Side-chain substitutions in a minibinder against a bacterial carrier domain

The target was a bacterial carrier domain-containing protein.

Target sequence: MTNEEITGKVQEIFRDVFQAPELVINPEMTANDVDKWDSLTHLTMIARVEEAFGFRFKLKEMVKMKNVGDMLIIINEKVNA

Starting binder sequence: SMEEILSSTWDELMQLIEEYSDPDEIVVKAREVIIRVSKEVEGLPGAEEIKKALFALFLSFLPYLKAYMERKAANN

Co-folded model of the target and the binder:
Amino acid sequence: MTNEEITGKVQEIFRDVFQAPELVINPEMTANDVDKWDSLTHLTMIARVEEAFGFRFKLKEMVKMKNVGDMLIIINEKVNA
Amino acid sequence: SMEEILSSTWDELMQLIEEYSDPDEIVVKAREVIIRVSKEVEGLPGAEEIKKALFALFLSFLPYLKAYMERKAANN
């Protein structure tokens, strides 16, 4: 699965969960960049990502996830392992 | 109050560490706690601020749990 395919799937999840239909994700993006990013939408988004790519984030992965770029790297590692 | 909600939520998260041994299972359970509390505060005055604080609380819990598990492993 390519980085572009992964990014596209994550972007669609972000647009839906954060109610931002024109949102374009970027690697530096954090919760401070997205208005409706809070505890509930964060965890909803995480669950949607896990479902879409068929894996579960582990503690060590969640600890190091500082931005969208970190999440995309983890997804790539999980789906292309 | 927000302080009471955060304190009670943190206490629930600490109980998970005592009840479960698998850190990845503890994370799943912690996610469930945060979701439940986030939904319970909907409709309260300041719900948006409370949910931002719950997010920060959850983010603080993850490194705390990691450090706890590392310390527990080092003592074995």
């Amino acid at each position: 699965m390519t980085n572009e395919e992964i990014t596209g799937k994550v972007q669609e999840i972000f647009r839906d969960v954060f109610q931002a239909p024109e949102l374009v994700i970027n690697p530096e993006m954090t919760a401070n960049d997205v208005d409706k990013w809070d505890s509930l939408t964060h965890l909803t988004m995480i669950a949607r990502v896990e479902e879409a790519f068929g894996f579960r984030f582990k503690l060590k992965e969640m600890v190091k996830m500082k931005n969208v770029g970190d999440m995309l790297i983890i997804i790539n590692e999980k789906v292309n392992a | 109050s927000m302080e009471e909600i955060l304190s009670s939520t943190w206490d629930e998260l600490m109980q998970l560490i005592e009840e479960y041994s698998d850190p990845d299972e503890i994370v799943v359970k912690a996610r469930e706690v945060i979701i439940r509390v986030s939904k319970e505060v909907e409709g309260l005055p300041g719900a948006e601020e409370i949910k931002k604080a719950l997010f920060a609380l959850f983010l603080s819990f993850l490194p705390y749990l990691k450090a706890y598990m590392e310390r527990k492993a080092a003592n074995n």

All structures and binding effects described here were computed, and experiments would be needed to confirm them.

Round 1 tested Pro63Val in the binder's third helix, and predicted binding strength fell sharply from that of the starting design. The proline had only grazed target Val63, yet the variant could not be placed reliably on the target. So slight a contact did not explain the loss.

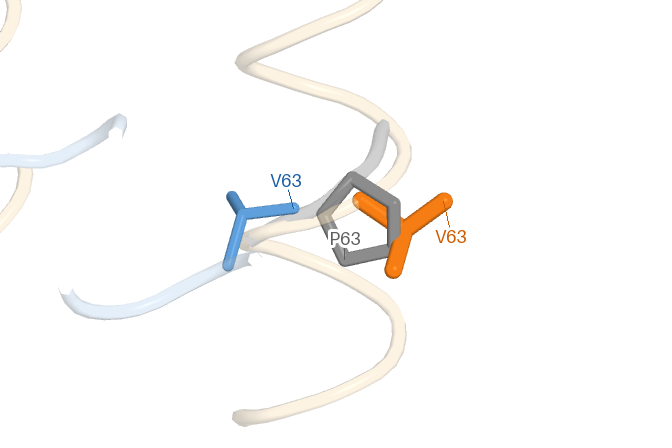
Pro63Val is overlaid on the earlier design's pose near target Val63, with the old side chain gray, the new one orange and the target blue. These views use one predicted model apiece and draw its polar contacts as dashes; the text goes by what most predictions agree on, which may be fewer bonds.

Round 2 indicated that Pro63Met would probably compromise binding severely too. Again no dependable bound structure emerged. Since both a short, branched side chain and a long, flexible one fared badly, the proline may have mattered through the backbone, perhaps by bending helix 3 to suit the target.

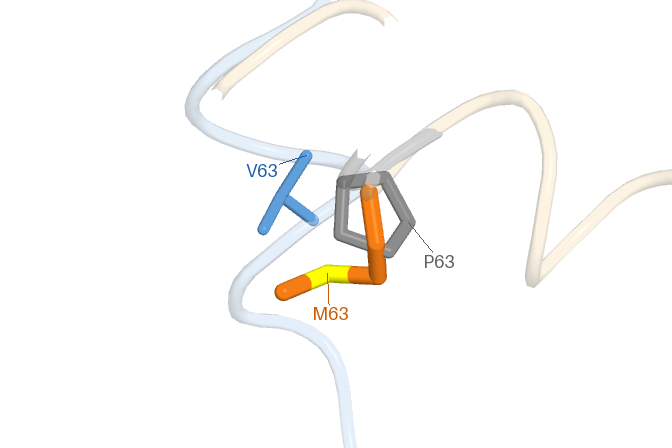
Pro63Met is overlaid on the earlier pose beside target Val63.

In round 3, Leu62Val in helix 3 was predicted to be highly detrimental. The leucine had rested against target Leu59 and Met62, whereas the variant had no clear binding position. Valine is also hydrophobic, but it is shorter and less favorable in a helix, so it may have failed to reach this nonpolar patch.

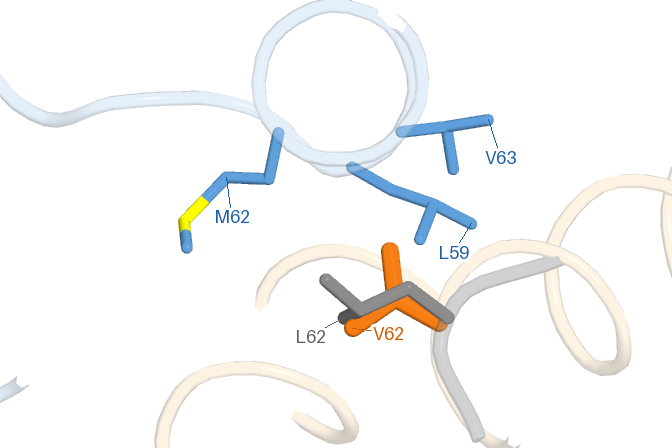
Leu62Val is superimposed on the earlier pose with target Leu59, Met62 and Val63.

For Lys51Gly, in round 4, computed binding strength dropped steeply. This helix 3 lysine had lain against target Asp38 and formed a salt bridge with it, while its backbone hydrogen-bonded to target Ser39. No trustworthy complex was obtained with glycine, which plausibly both removed the charge pairing and loosened the helix. The starting design remained the running best.

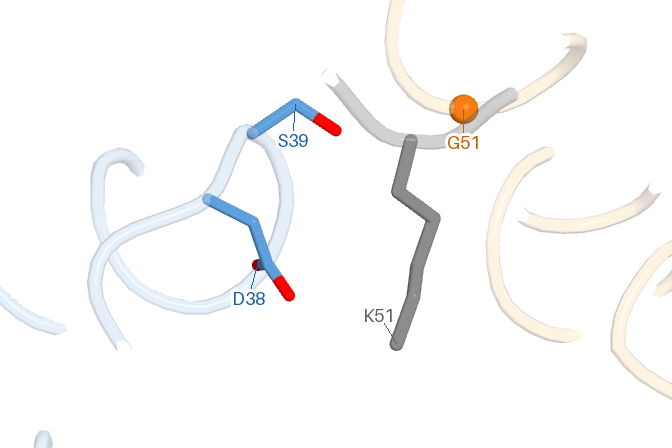
Lys51Gly is shown with target Asp38 and Ser39.

Round 5 suggested that Arg31Ser, in helix 2, would probably improve binding. The arginine had touched target Leu43 and formed a salt bridge with target Glu50. Serine kept the Leu43 contact without the bridge, and binder Val27 gained a contact with target Met62. The smaller residue may have let the helix settle more snugly, and an exposed salt bridge often contributes little because water competes for both charges. This variant became the running best, carrying Ser31 forward.

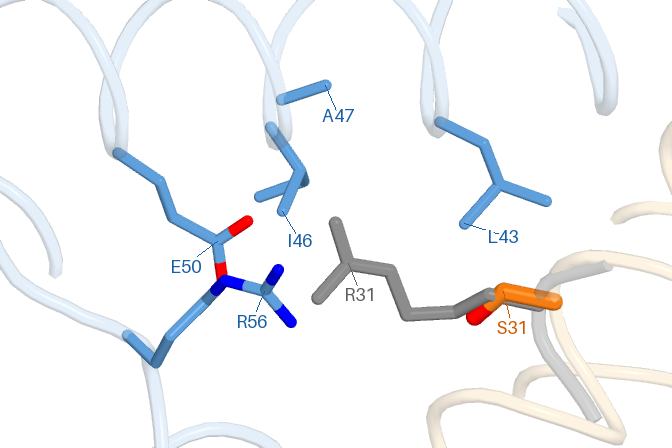
Arg31Ser is shown with target Leu43, Ile46, Ala47, Glu50 and Arg56.

Round 6 combined Val28Trp + Phe58Ser, and the computed verdict was strongly unfavorable. Binder Val28, in helix 2, had only brushed target Arg56, while binder Phe58, in helix 3, had packed against target Leu43 and Met62. The variant's placement was uncertain. Losing the aromatic ring was a plausible cause, but the bulky tryptophan could also have interfered.

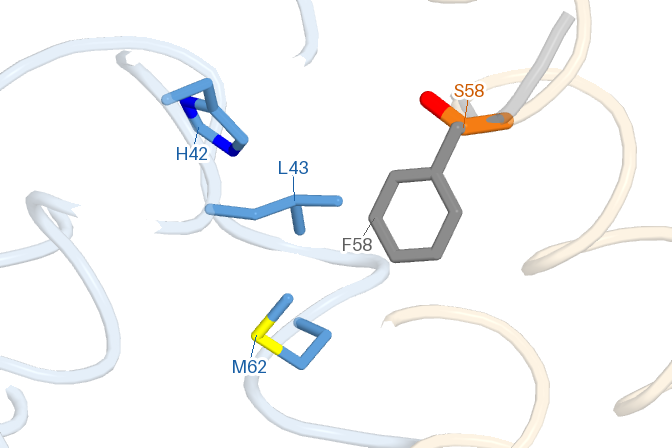
Phe58Ser is shown with target His42, Leu43 and Met62.

With Glu48Lys + Phe55Leu in round 7, both in helix 3, predicted binding strength grew greatly. The glutamate had made no lasting contact with the target, whereas lysine formed a salt bridge with target Asp35. Leucine kept the phenylalanine's contacts with target Trp37, Asp38, Ser39 and His42 but no longer reached Ala31. Binder Lys52 also gained a hydrogen bond to the backbone of target Val34. A positive charge probably suited this acidic loop, and leucine may have fitted it more comfortably, but neither substitution was tested alone. Both joined Ser31 in the running best.

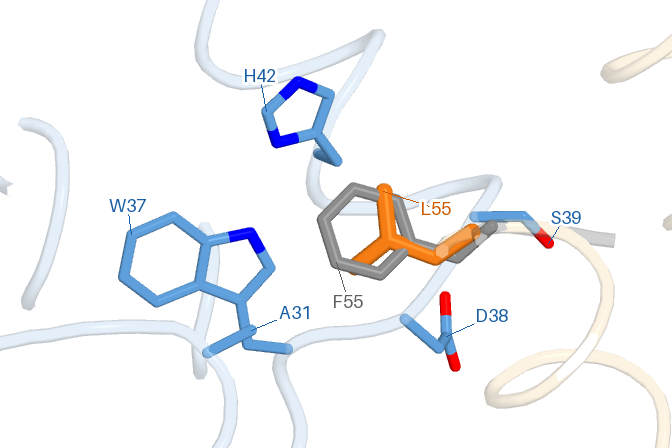
Phe55Leu is shown with target Ala31, Trp37, Asp38, Ser39 and His42.

Round 8 indicated that Pro23Ala + Lys66Glu would probably leave binding about the same. Position 23, in helix 2, skimmed target Leu59 with either residue. In helix 3, Glu66 kept the lysine's contacts with target Leu59 and Val63 and added a salt bridge to target Lys60, as did binder Glu70. Binder Asp24 switched from packing against target Lys58 to pairing with its charge, binder Pro63 settled against target Val63, and binder Phe58 lost touch with target Met62. The new salt bridges brought no evident net benefit, and neither substitution was kept.

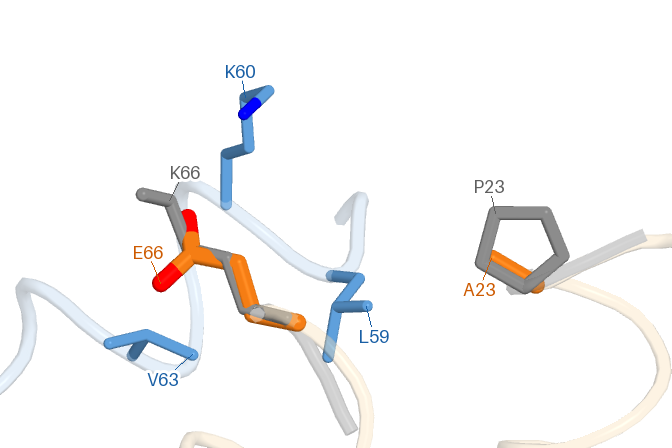
Pro23Ala + Lys66Glu is shown with target Leu59, Lys60 and Val63.

In round 9, Ser38Met + Lys39Trp in helix 2 was predicted to be very damaging. Binder Ser38 had hydrogen-bonded to target Ser39, and both original residues had touched target Leu40. The variant yielded no convincing bound arrangement. The larger side chains may have crowded the start of that target helix, although their separate effects could not be distinguished.

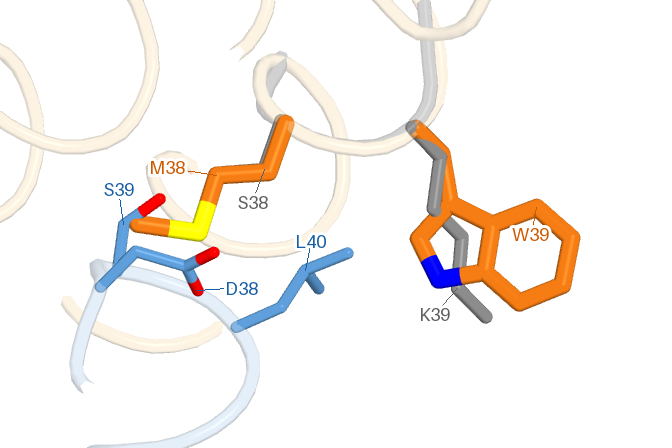
Ser38Met + Lys39Trp is overlaid on the earlier pose with target Asp38, Ser39 and Leu40.

For Phe58Tyr + Lys66Ala, in round 10, modelled binding strength held roughly steady. Tyrosine kept the contact with target Leu43 and exchanged target Met62 for His42. Alanine still touched target Leu59 but not Val63, and binder Asp24 no longer lay against target Lys58. Unless opposing effects cancelled, position 58 accepted another aromatic ring and position 66 did not need a long side chain. The running best was unchanged.

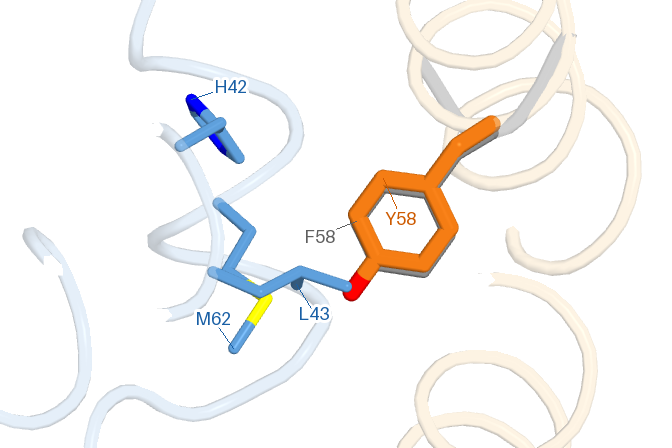
Phe58Tyr is shown with target His42, Leu43 and Met62.

Round 11 suggested that Phe58Val would probably weaken binding greatly. Where phenylalanine had spanned target Leu43 and Met62, valine made no consistent contact. Binder Asp24 also lost its packing against target Lys58, and new contacts from binder Pro63 to target Val63 and binder Lys66 to target Lys60 did not compensate. Read alongside the tyrosine variant, this implied that position 58 needed enough bulk to reach the target around Leu43.

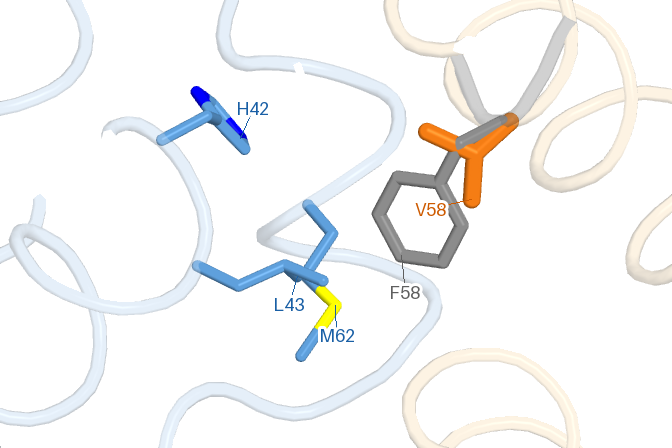
Phe58Val is shown with target His42, Leu43 and Met62.

Round 12 tested Leu55Tyr, and the prediction was heavily against it. Tyrosine touched target Trp37, Asp38, Ser39 and His42, as leucine had, and reached Ala31 as well, so the contacts alone did not account for the result. The rigid ring may have fitted awkwardly against the loop, or its hydroxyl may have been buried without a partner. Leu55 stayed.

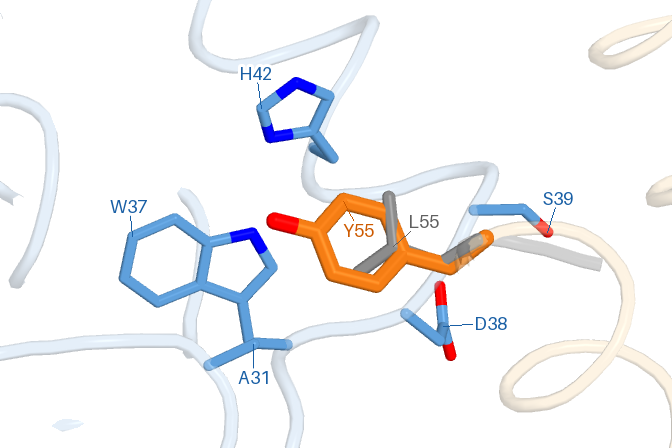
Leu55Tyr is shown with target Ala31, Trp37, Asp38, Ser39 and His42.

For Ser38Leu, in round 13, expected binding strength shrank drastically, and the binder could not be positioned with confidence. Leucine's side chain could not replace the serine's hydrogen bond to target Ser39, and it probably needed more room than was available beside target Leu40. Unlike round 9, this round isolated position 38 as sensitive in its own right.

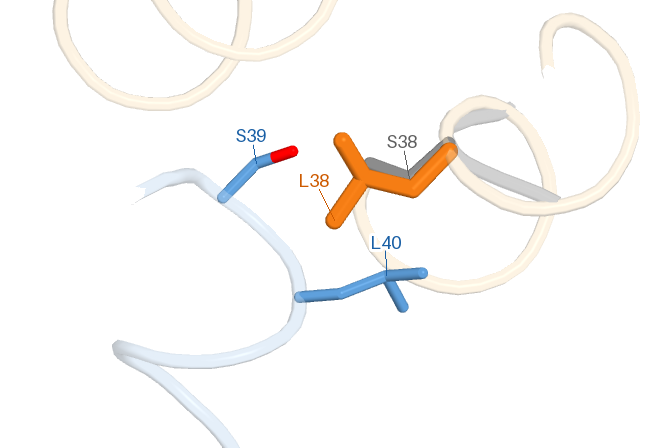
Ser38Leu is superimposed on the earlier pose with target Ser39 and Leu40.

Round 14 indicated that Lys66Trp would probably make little difference to binding. Tryptophan retained the contacts with target Leu59 and Val63 and added Lys60. Meanwhile, binder Ser38 stopped packing against target Leu40, and binder Phe58 against target Met62. With glutamate and alanine also tolerated in paired substitutions, position 66 looked like a forgiving edge of the interface. The running best kept its lysine.

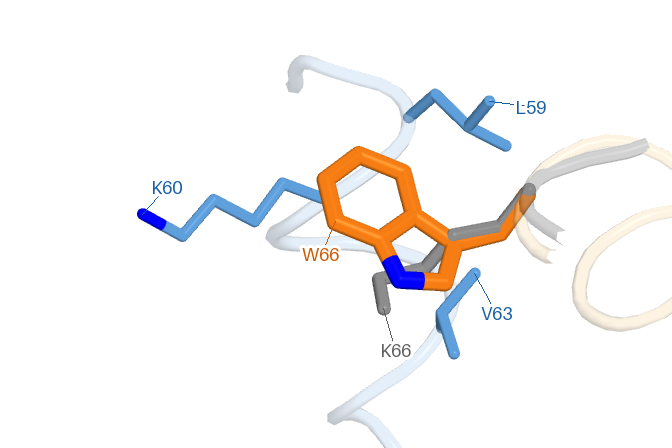
Lys66Trp is shown with target Leu59, Lys60 and Val63.

In round 15, Ser38Gln was computed to be detrimental. Like serine, glutamine hydrogen-bonded to target Ser39 and touched Leu40, and it added hydrogen bonds to target Asp38 and the backbone of Ser39 and Leu40. Binder Lys52 gained a hydrogen bond to the backbone of target Ala31, and binder Pro63 and Lys66 picked up target Val63 and Lys60, respectively. However, binder Lys51 lost its salt bridge to target Asp38, binder Lys39 its contact with target Leu40, and binder Asp24 its packing against target Lys58. Polarity may have made glutamine less harmful than leucine, while its length still disturbed neighboring interactions. Serine was retained.

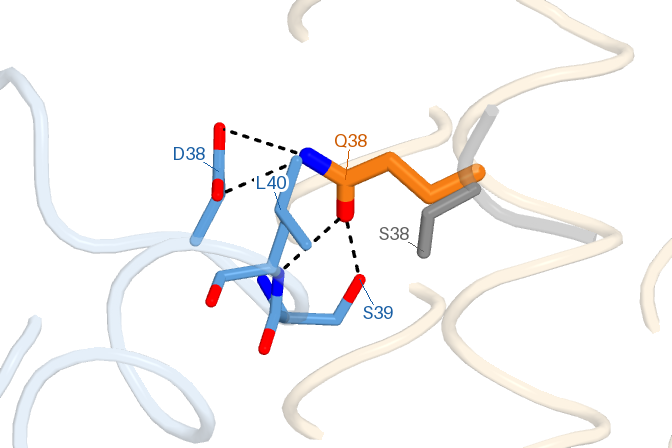
Ser38Gln is shown with target Asp38, Ser39 and Leu40.

With Ile34Val + Leu54Phe in round 16, predicted binding strength persisted at about the same level. In helix 2, valine preserved the isoleucine's contact with target Leu43. In helix 3, position 54 only grazed target Ser39 before and after. The interface apparently changed little, and the pair was not carried forward.

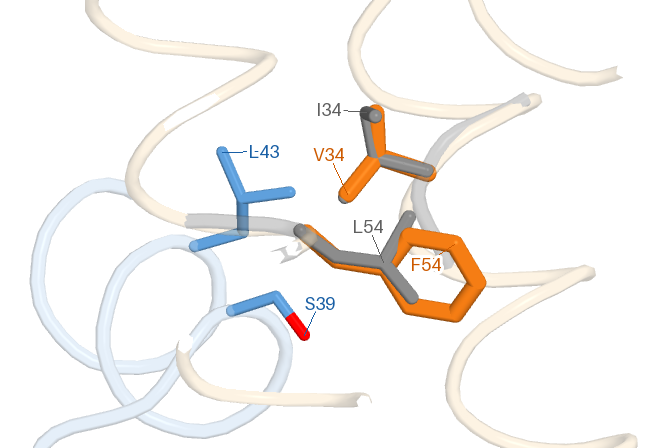
Ile34Val + Leu54Phe is shown with target Ser39 and Leu43.

Round 17 suggested that Ile34Ala would probably impair binding severely. Isoleucine had packed against target Leu43, but alanine scarcely reached that residue or target Ser39. Binder Ser38 and Lys39 also lost their contacts with target Leu40. Given that valine had been tolerated, position 34 seemed to need a minimum of hydrophobic bulk to seat this stretch of helix 2.

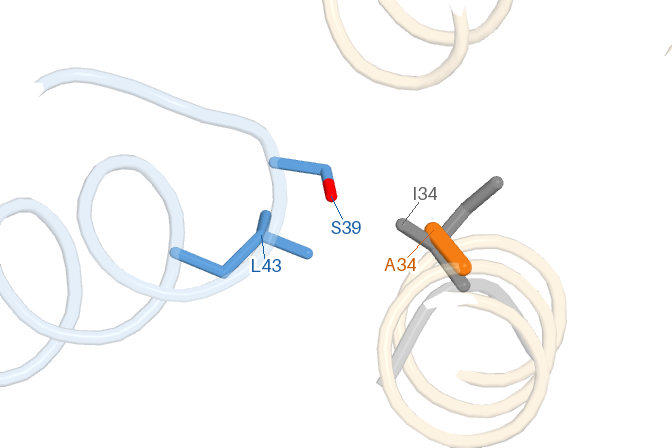
Ile34Ala is shown with target Ser39 and Leu43.

The best design overall was the round 7 variant, carrying Arg31Ser + Glu48Lys + Phe55Leu. It was predicted to bind far better than the starting design, and its interface was modelled with confidence.

Final binder sequence: SMEEILSSTWDELMQLIEEYSDPDEIVVKASEVIIRVSKEVEGLPGAKEIKKALLALFLSFLPYLKAYMERKAANN

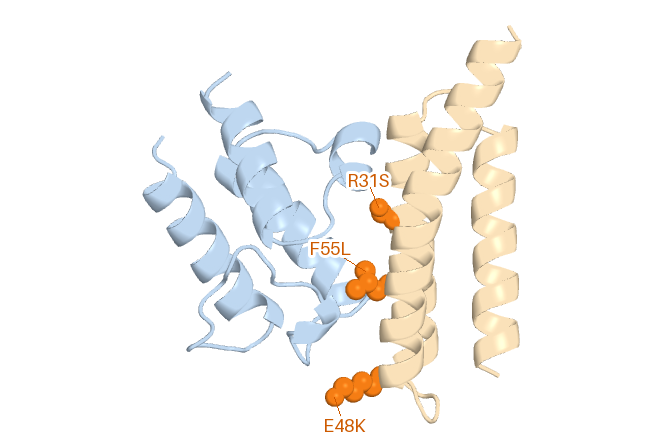
The whole final complex is shown with the target pale blue, the binder pale orange and the Arg31Ser + Glu48Lys + Phe55Leu side chains as orange spheres.

Taken together, the predictions favored a binder that covered the target's helical patch of Leu40, Leu43, Leu59 and Met62 with hydrophobic side chains of sufficient reach. On the binder, that meant isoleucine or perhaps valine at 34, an aromatic ring at 58 and leucine at 62, with Val27, Ile35 and Leu65 making supporting contacts that were not tested. Along the target's acidic loop, from Asp35 to Asp38, they favored binder Lys51 and the combination of Lys48 with Leu55, while binder Lys52 hydrogen-bonded to the loop's backbone. They also preferred serine to arginine at binder position 31, a small hydrogen-bonding serine at 38 and proline at 63.

The predictions argued against trimming the binder to alanine at 34, glycine at 51 or valine at 58 or 62, and against larger residues at 38, tyrosine at 55 or replacing Pro63. Binder position 66 accepted varied chemistry, but extra contacts there brought no predicted gain in binding.